# Swapping side chains on a minibinder for an integron gene cassette protein

The starting design is a 63-residue, three-helix minibinder that the model cannot place with confidence on its target, an integron gene cassette protein from Alphaproteobacteria.

Target sequence: MADYFTQFSCVLDVGTANKAIAALDLFLRLRKEDEASDDPEFSGFALALQDGPGSSVLWFHDDGEGDVEGVIRFVLRLAEDLDLTGLWGFDYANTCSRPRLEAFGGGAHVIDLGARKSIGWISTHEWLTAALNGEDIEAVEALVA

Starting binder: SFDAFRAFEGSDDPEFRQLLRAYQNFRRDYASALRNGESVAEPLEDFEAFLAALRDYLERRAQ

Computed backbone of the complex, before any changes:
């Protein structure tokens, strides 16, 4: 039997320890709402302080079955609540406990925190498929940017 | 910025070390609940208590 994984480990510096605590408070509130919901939206990642209490740097990581969209939803909410700005992004890996075809790859997302939106995404599988089919790789990158 | 808290990572302050232990216990219990498919409600209550204690600690030190 094969297990499939989505894995990531990334950080977001929110600027101050007080903003980092506010982010953890938001995470606590959203996870409590998820416990009462039939459709949890924020259970697919763990959130911690990178260097322990007092850090301004949030650490996002999976526990094997990561939810990339969950991280994005949460970071967009943080950008709004904490008035974050700038570009931020992360990449992720897809892996498997067995050498299954098409189970290995990854991607990356870019978020414009100030505009409160995802502005680009790439997938290794999508890129590779396009390249092997003779498609314009630069046009594919522009569509996801 | 709150860089002063990082400077205290080697601190002998018993209250700070108690906060560190509570934080580490929360992380362990939360991760265990997720791994075992168990409810995280109890770890989240502990997390809430920790955040309140951390906020209070930092406010007192800023005065």
């Amino acid at each position: 039997m094969a297990d499939y994984f989505t894995q990531f480990s990334c950080v977001l510096d929110v600027g101050t320890a007080n903003k980092a605590i506010a982010a953890l408070d938001l995470f606590l509130r959203l996870r409590k709402e998820d416990e009462a919901s039939d459709d949890p939206e924020f259970s697919g990642f763990a959130l911690a302080l990178q260097d322990g209490p007092g850090s301004s740097v949030l650490w996002f990581h999976d526990d094997g079955e990561g939810d990339v969209e969950g991280v994005i939803r949460f970071v967009l909410r943080l950008a709004e609540d904490l008035d974050l700005t700038g570009l931020w992004g992360f990449d992720y890996a897809n892996t498997c406990s067995r050498p299954r075809l098409e189970a290995f790859g990854g991607g990356a997302h870019v978020i414009d925190l100030g505009a409160r939106k995802s502005i680009g995404w790439i997938s290794t599988h999508e890129w590779l498929t396009a390249a092997l089919n003779g498609e314009d790789i630069e046009a594919v990158e522009a569509l996801v940017a | 910025s709150f860089d002063a808290f990082r400077a205290f990572e080697g601190s002998d302050d018993p209250e700070f070390r108690q906060l560190l232990r509570a934080y580490q216990n929360f992380r362990r219990d939360y991760a265990s609940a997720l791994r075992n498919g168990e409810s995280v409600a109890e770890p989240l209550e502990d997390f809430e208590a920790f955040l309140a204690a951390l906020r209070d600690y930092l406010e007192r030190r800023a005065q």

Every structure and every verdict on binding here comes from prediction, with nothing measured. Each mutant makes one swap in the parent, the best design so far, and replaces it only by ranking better.

## Binder helices 2 and 3

What does Y23I do in helix 2?

Result: Y23I ranks worse than the parent. A branched hydrocarbon replaces an aromatic ring and its hydroxyl, but neither design docks reliably, so contacts cannot explain the drop.

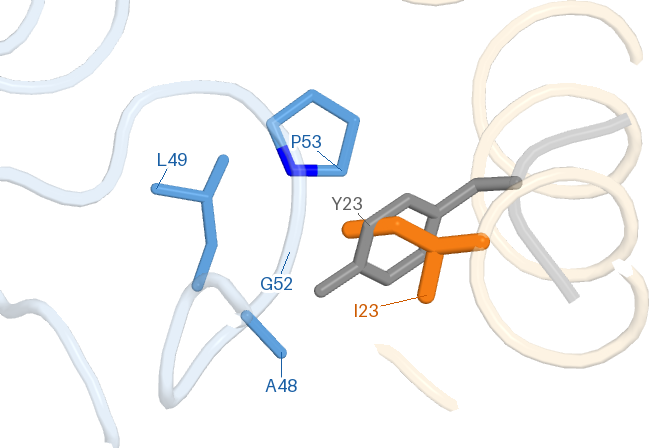
Y23I with target Ala48, Leu49, Gly52 and Pro53, showing the old side chain in gray, the new in orange and target residues in blue. Only one of the repeated predictions is pictured each time, with dashes for its possible hydrogen bonds; some don't hold up in repeat predictions, and the text doesn't count them.

How does L51F fare in helix 3?

Result: L51F is predicted to be harmful. The side chain stays hydrophobic while growing bulkier, and the binder's placement remains uncertain.

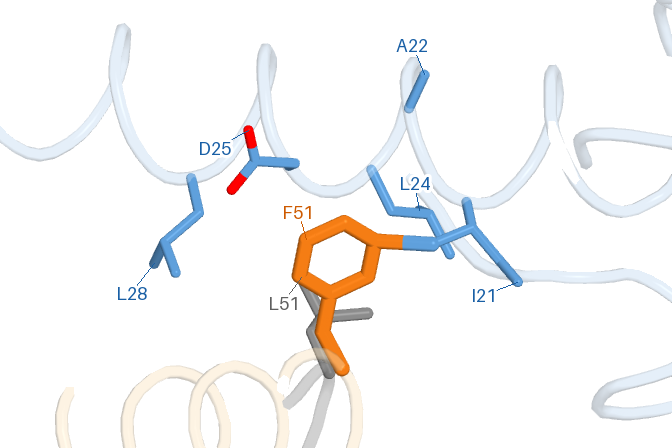
L51F with target Ile21, Leu24, Asp25 and Leu28.

What about A41W, earlier in that helix?

Result: The calculation disfavors A41W. A methyl group gives way to a large indole, with no dependable pose to show what either meets.

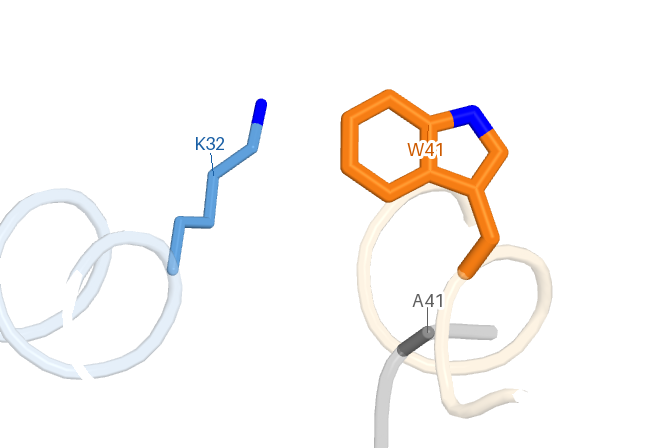
A41W with target Lys32.

How does F50L, also in helix 3, compare?

Result: F50L scores below the parent. Leucine offers less hydrophobic surface than phenylalanine, though without a settled pose the cause is unknown.

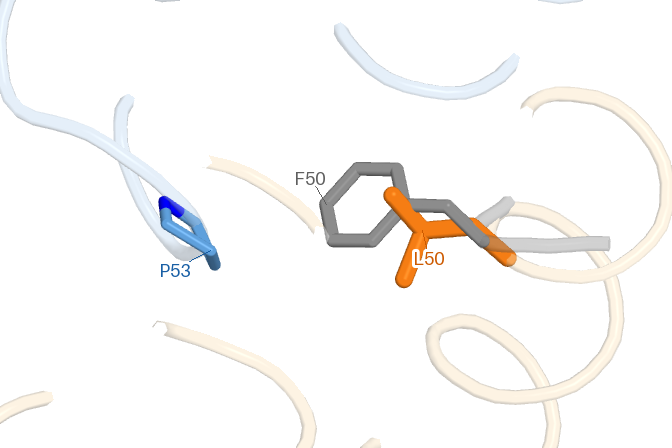
F50L with target Pro53.

What happens when E48Y trades a charge for a ring?

Result: The E48Y mutant is less likely to bind, by the model. Neither side chain has trustworthy contacts to compare.

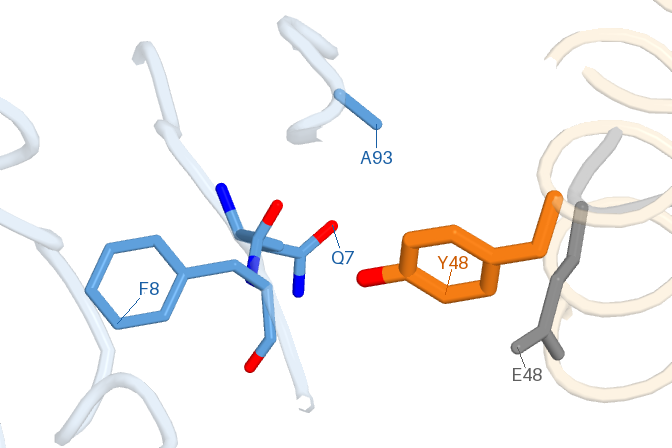
E48Y, with the old binder overlaid on the new pose, and target Gln7, Phe8 and Ala93.

Where does R55K rank?

Result: R55K comes out about level, so the parent stays. Helix 3 keeps its positive charge here, and the binder still lacks a clear site.

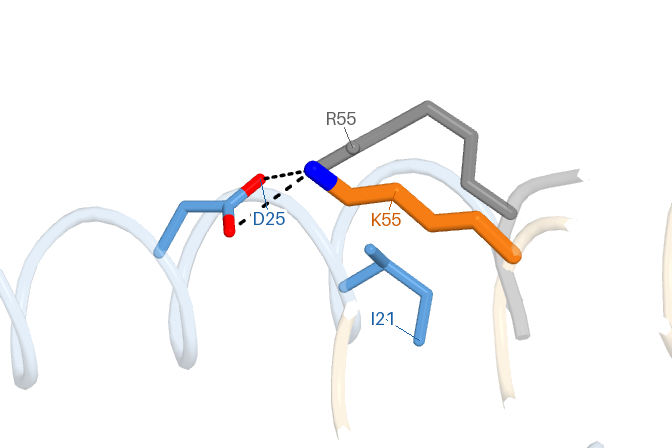
R55K with target Ile21 and Asp25.

## The binder's N-terminal loop

What follows from F5R?

Result: F5R is predicted to be harmless, with no gain to carry forward. Exchanging a hydrophobic ring for a charged side chain leaves the docking unresolved.

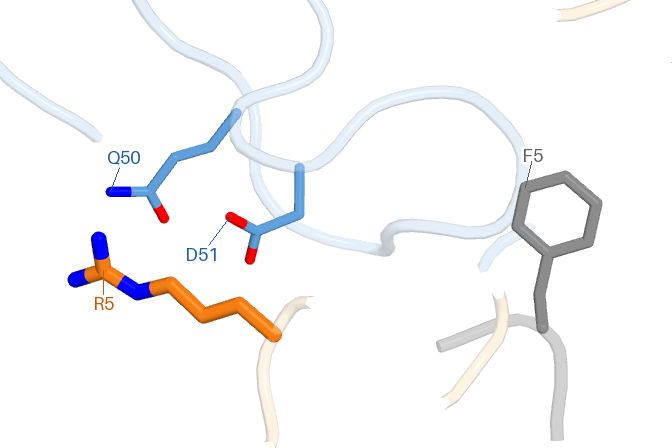
F5R, with the old binder overlaid on the new pose, and target Gln50 and Asp51.

And S1L, at the tip of the chain?

Result: S1L ranks worse. A small polar residue becomes a greasy one, but neither design has a reliable interface from which to read a reason.

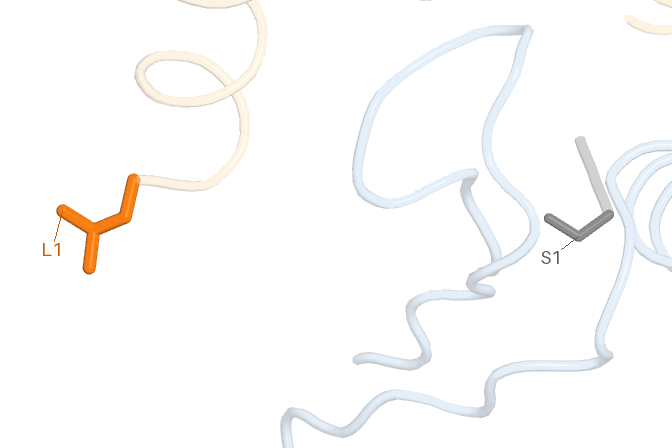
S1L, with the old binder overlaid on the new pose and no target residue near enough to draw.

## Aromatic positions on the binder's helices

What does L58F do late in helix 3?

Result: L58F ranks better and becomes the parent. With Leu58 the binder has no definite placement; now Phe58 rests against target Ala17 and Ile21, in a helix, and Gly54, in a loop. A broad, flat ring plausibly covers this nonpolar patch better than leucine, since alanine and glycine leave room for a large neighbor.

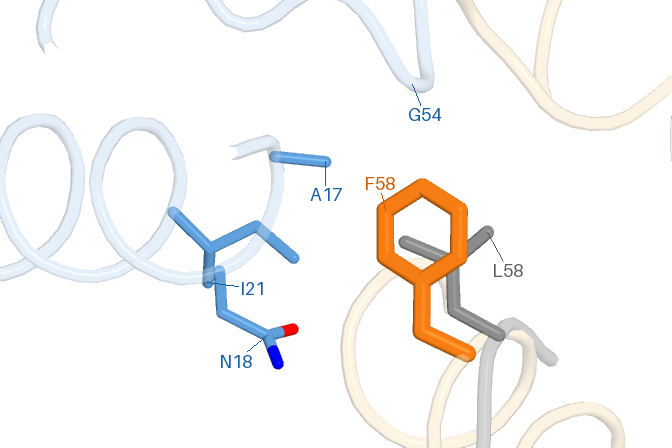
L58F with target Ala17, Asn18, Ile21 and Gly54.

How does the model respond to F16Y in helix 2?

Result: F16Y is disfavored by the calculation. Binder Phe16 only grazes target Pro53, yet with tyrosine the model loses confidence in the pose. The added hydroxyl may be hard to accommodate beside a nonpolar surface, although so faint a contact is thin evidence.

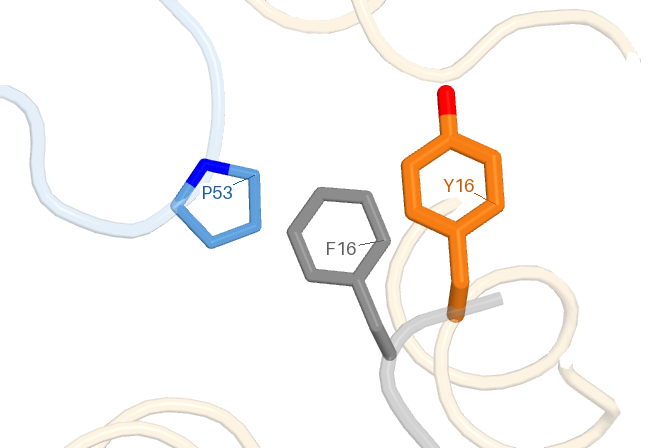
F16Y with target Pro53.

What comes of Y23H, further along helix 2?

Result: Y23H scores far above the parent and is carried forward. Like Tyr23, binder His23 hydrogen-bonds to the backbone of target Leu49 and lies against Pro53, but it also nestles against Leu49 itself. Elsewhere, binder Leu19 gains contact with target Pro53, while binder Phe58 loses target Ile21.

The shorter side chain may let helix 2 sit closer while keeping the hydrogen bond. Isoleucine is also smaller than tyrosine but cannot make that bond, which fits its poorer ranking, albeit in a different parent.

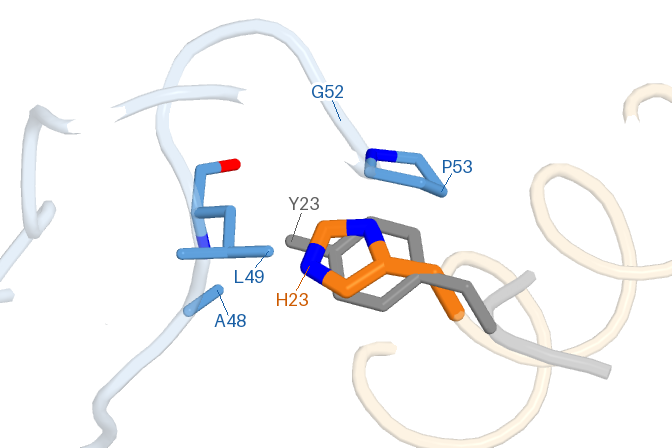
Y23H with target Ala48, Leu49, Gly52 and Pro53.

What is the effect of F47L in helix 3?

Result: F47L is predicted to be helpful, and this mutant takes over as parent. Binder Leu47 touches target Leu24 and Leu28, just as Phe47 does, while binder Phe50 now reaches target Leu49. Trimming the ring probably lets the neighboring side chains settle in without giving up the hydrophobic contact at position 47.

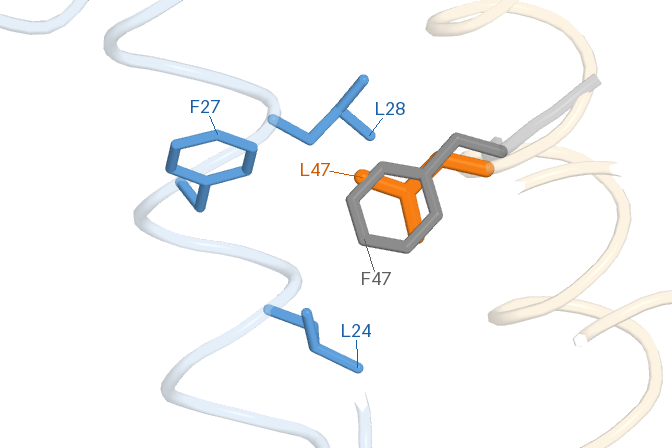
F47L with target Leu24, Phe27 and Leu28.

How does F8E fare in helix 1?

Result: F8E ranks about the same and is not kept. Neither the ring nor the acid holds a consistent contact with the target, which may be why so different a side chain is tolerated.

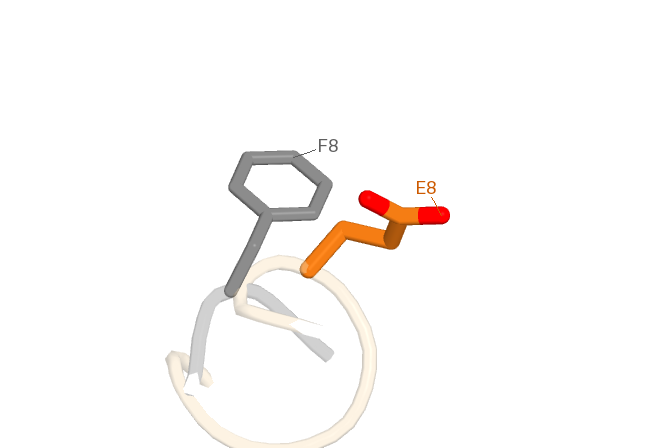
F8E, with no target residue near enough to draw.

## Charges on the binder's helices and loop

What happens when L34K puts a positive charge late in helix 2?

Result: L34K scores level with the parent, which stays. Binder Leu34 leans on target Ala46 and Asp63, whereas Lys34 forms a salt bridge with Asp63 and a hydrogen bond to the backbone of target Ser43. A backbone hydrogen bond appears between binder Val40 and target Glu35, and another disappears between binder Arg35 and target Asp63. The gains and losses seem to cancel.

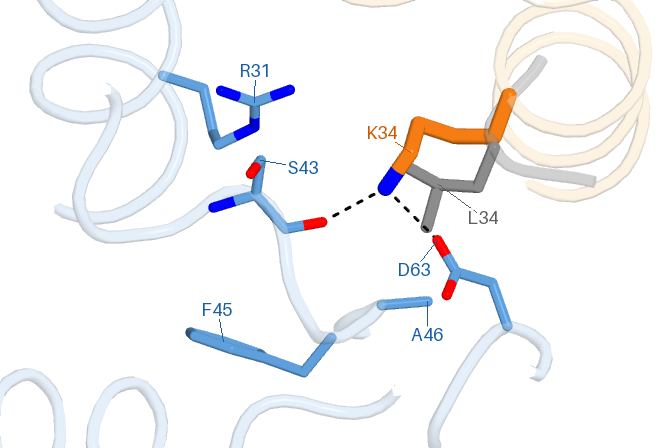
L34K with target Arg31, Ser43, Phe45, Ala46 and Asp63.

Where does D46T, in helix 3, leave the design?

Result: The calculation has no clear preference about D46T, so the parent is retained. Neither aspartate nor threonine engages the target steadily, suggesting that this charge matters little to the interface.

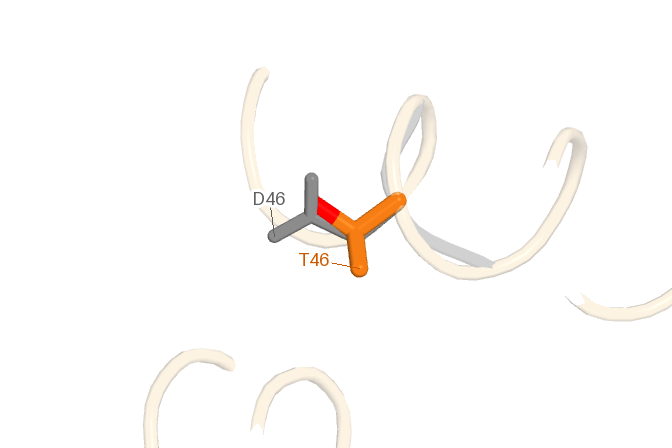
D46T, with no target residue near enough to draw.

What does D3A do in the N-terminal loop?

Result: The D3A mutant is about as likely to bind as the parent, by the model, and is not adopted. Binder Asp3 has no lasting target contact, and Ala3 merely brushes target Asp51, apparently too lightly to matter.

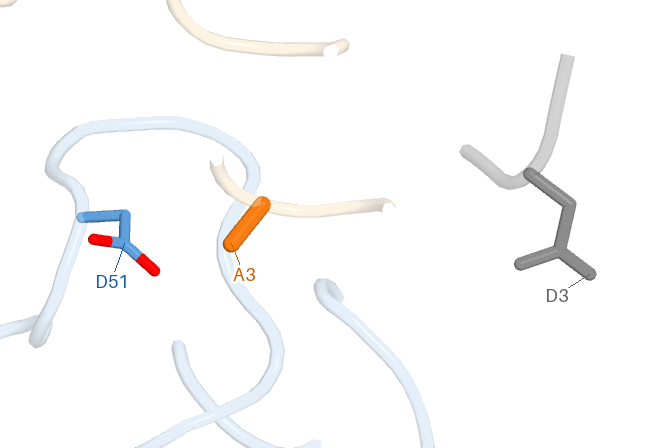
D3A, with the old binder overlaid on the new pose, and target Asp51.

## The whole interface

The best design carries L58F, Y23H and F47L. It ranks far better than the start, and its interface is predicted with confidence.

Final binder: SFDAFRAFEGSDDPEFRQLLRAHQNFRRDYASALRNGESVAEPLEDLEAFLAALRDYFERRAQ

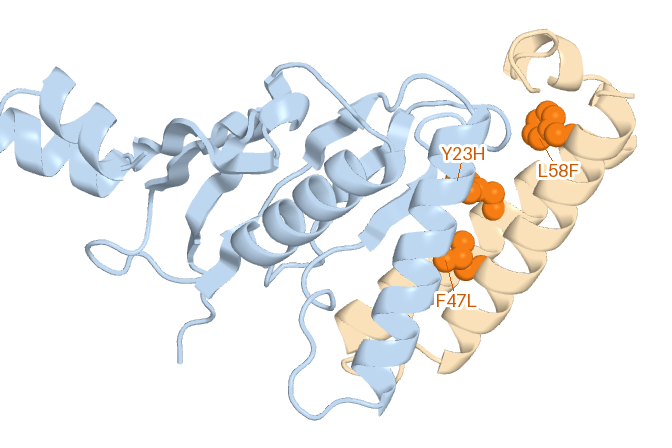
The final complex, with the target pale blue, the binder pale orange and side chains that differ from the start as orange spheres.

The predictions favor a binder that covers both the target's Leu49–Pro53 stretch and the neighboring helical surface. On binder helix 2, the preferred residue at position 23 is histidine, a compact ring able to hydrogen-bond to the backbone of target Leu49. Hydrophobic binder residues Phe16, Leu19, Leu20, Phe50 and Leu54 gather around target Pro53. Further along, binder Tyr30 meets target Phe27 and Ala46 and hydrogen-bonds to Arg31, though no swap tests it.

On helix 3, the predictions favor nonpolar side chains sized to each spot. Leucine is preferred at 47, against target Leu24 and Leu28, and phenylalanine at 58, which in the final model touches target Gly54 and, once again, Ile21. Binder Leu44 and Leu51 extend this hydrophobic stripe. Salt bridges flank it, from binder Glu48 to target Lys32 and from binder Arg55 to target Asp25.

The calculation argues against tyrosine at binder position 16. It also disfavors Y23I, L51F, A41W, F50L, E48Y and S1L, although those verdicts come from a parent without a settled pose. The swaps tried at binder positions 3, 5, 8, 34, 46 and 55 make little difference. Overall, the predictions favor closely fitted hydrophobic packing around a hydrogen bond to the target's backbone, with extra bulk only where the surface appears to have room.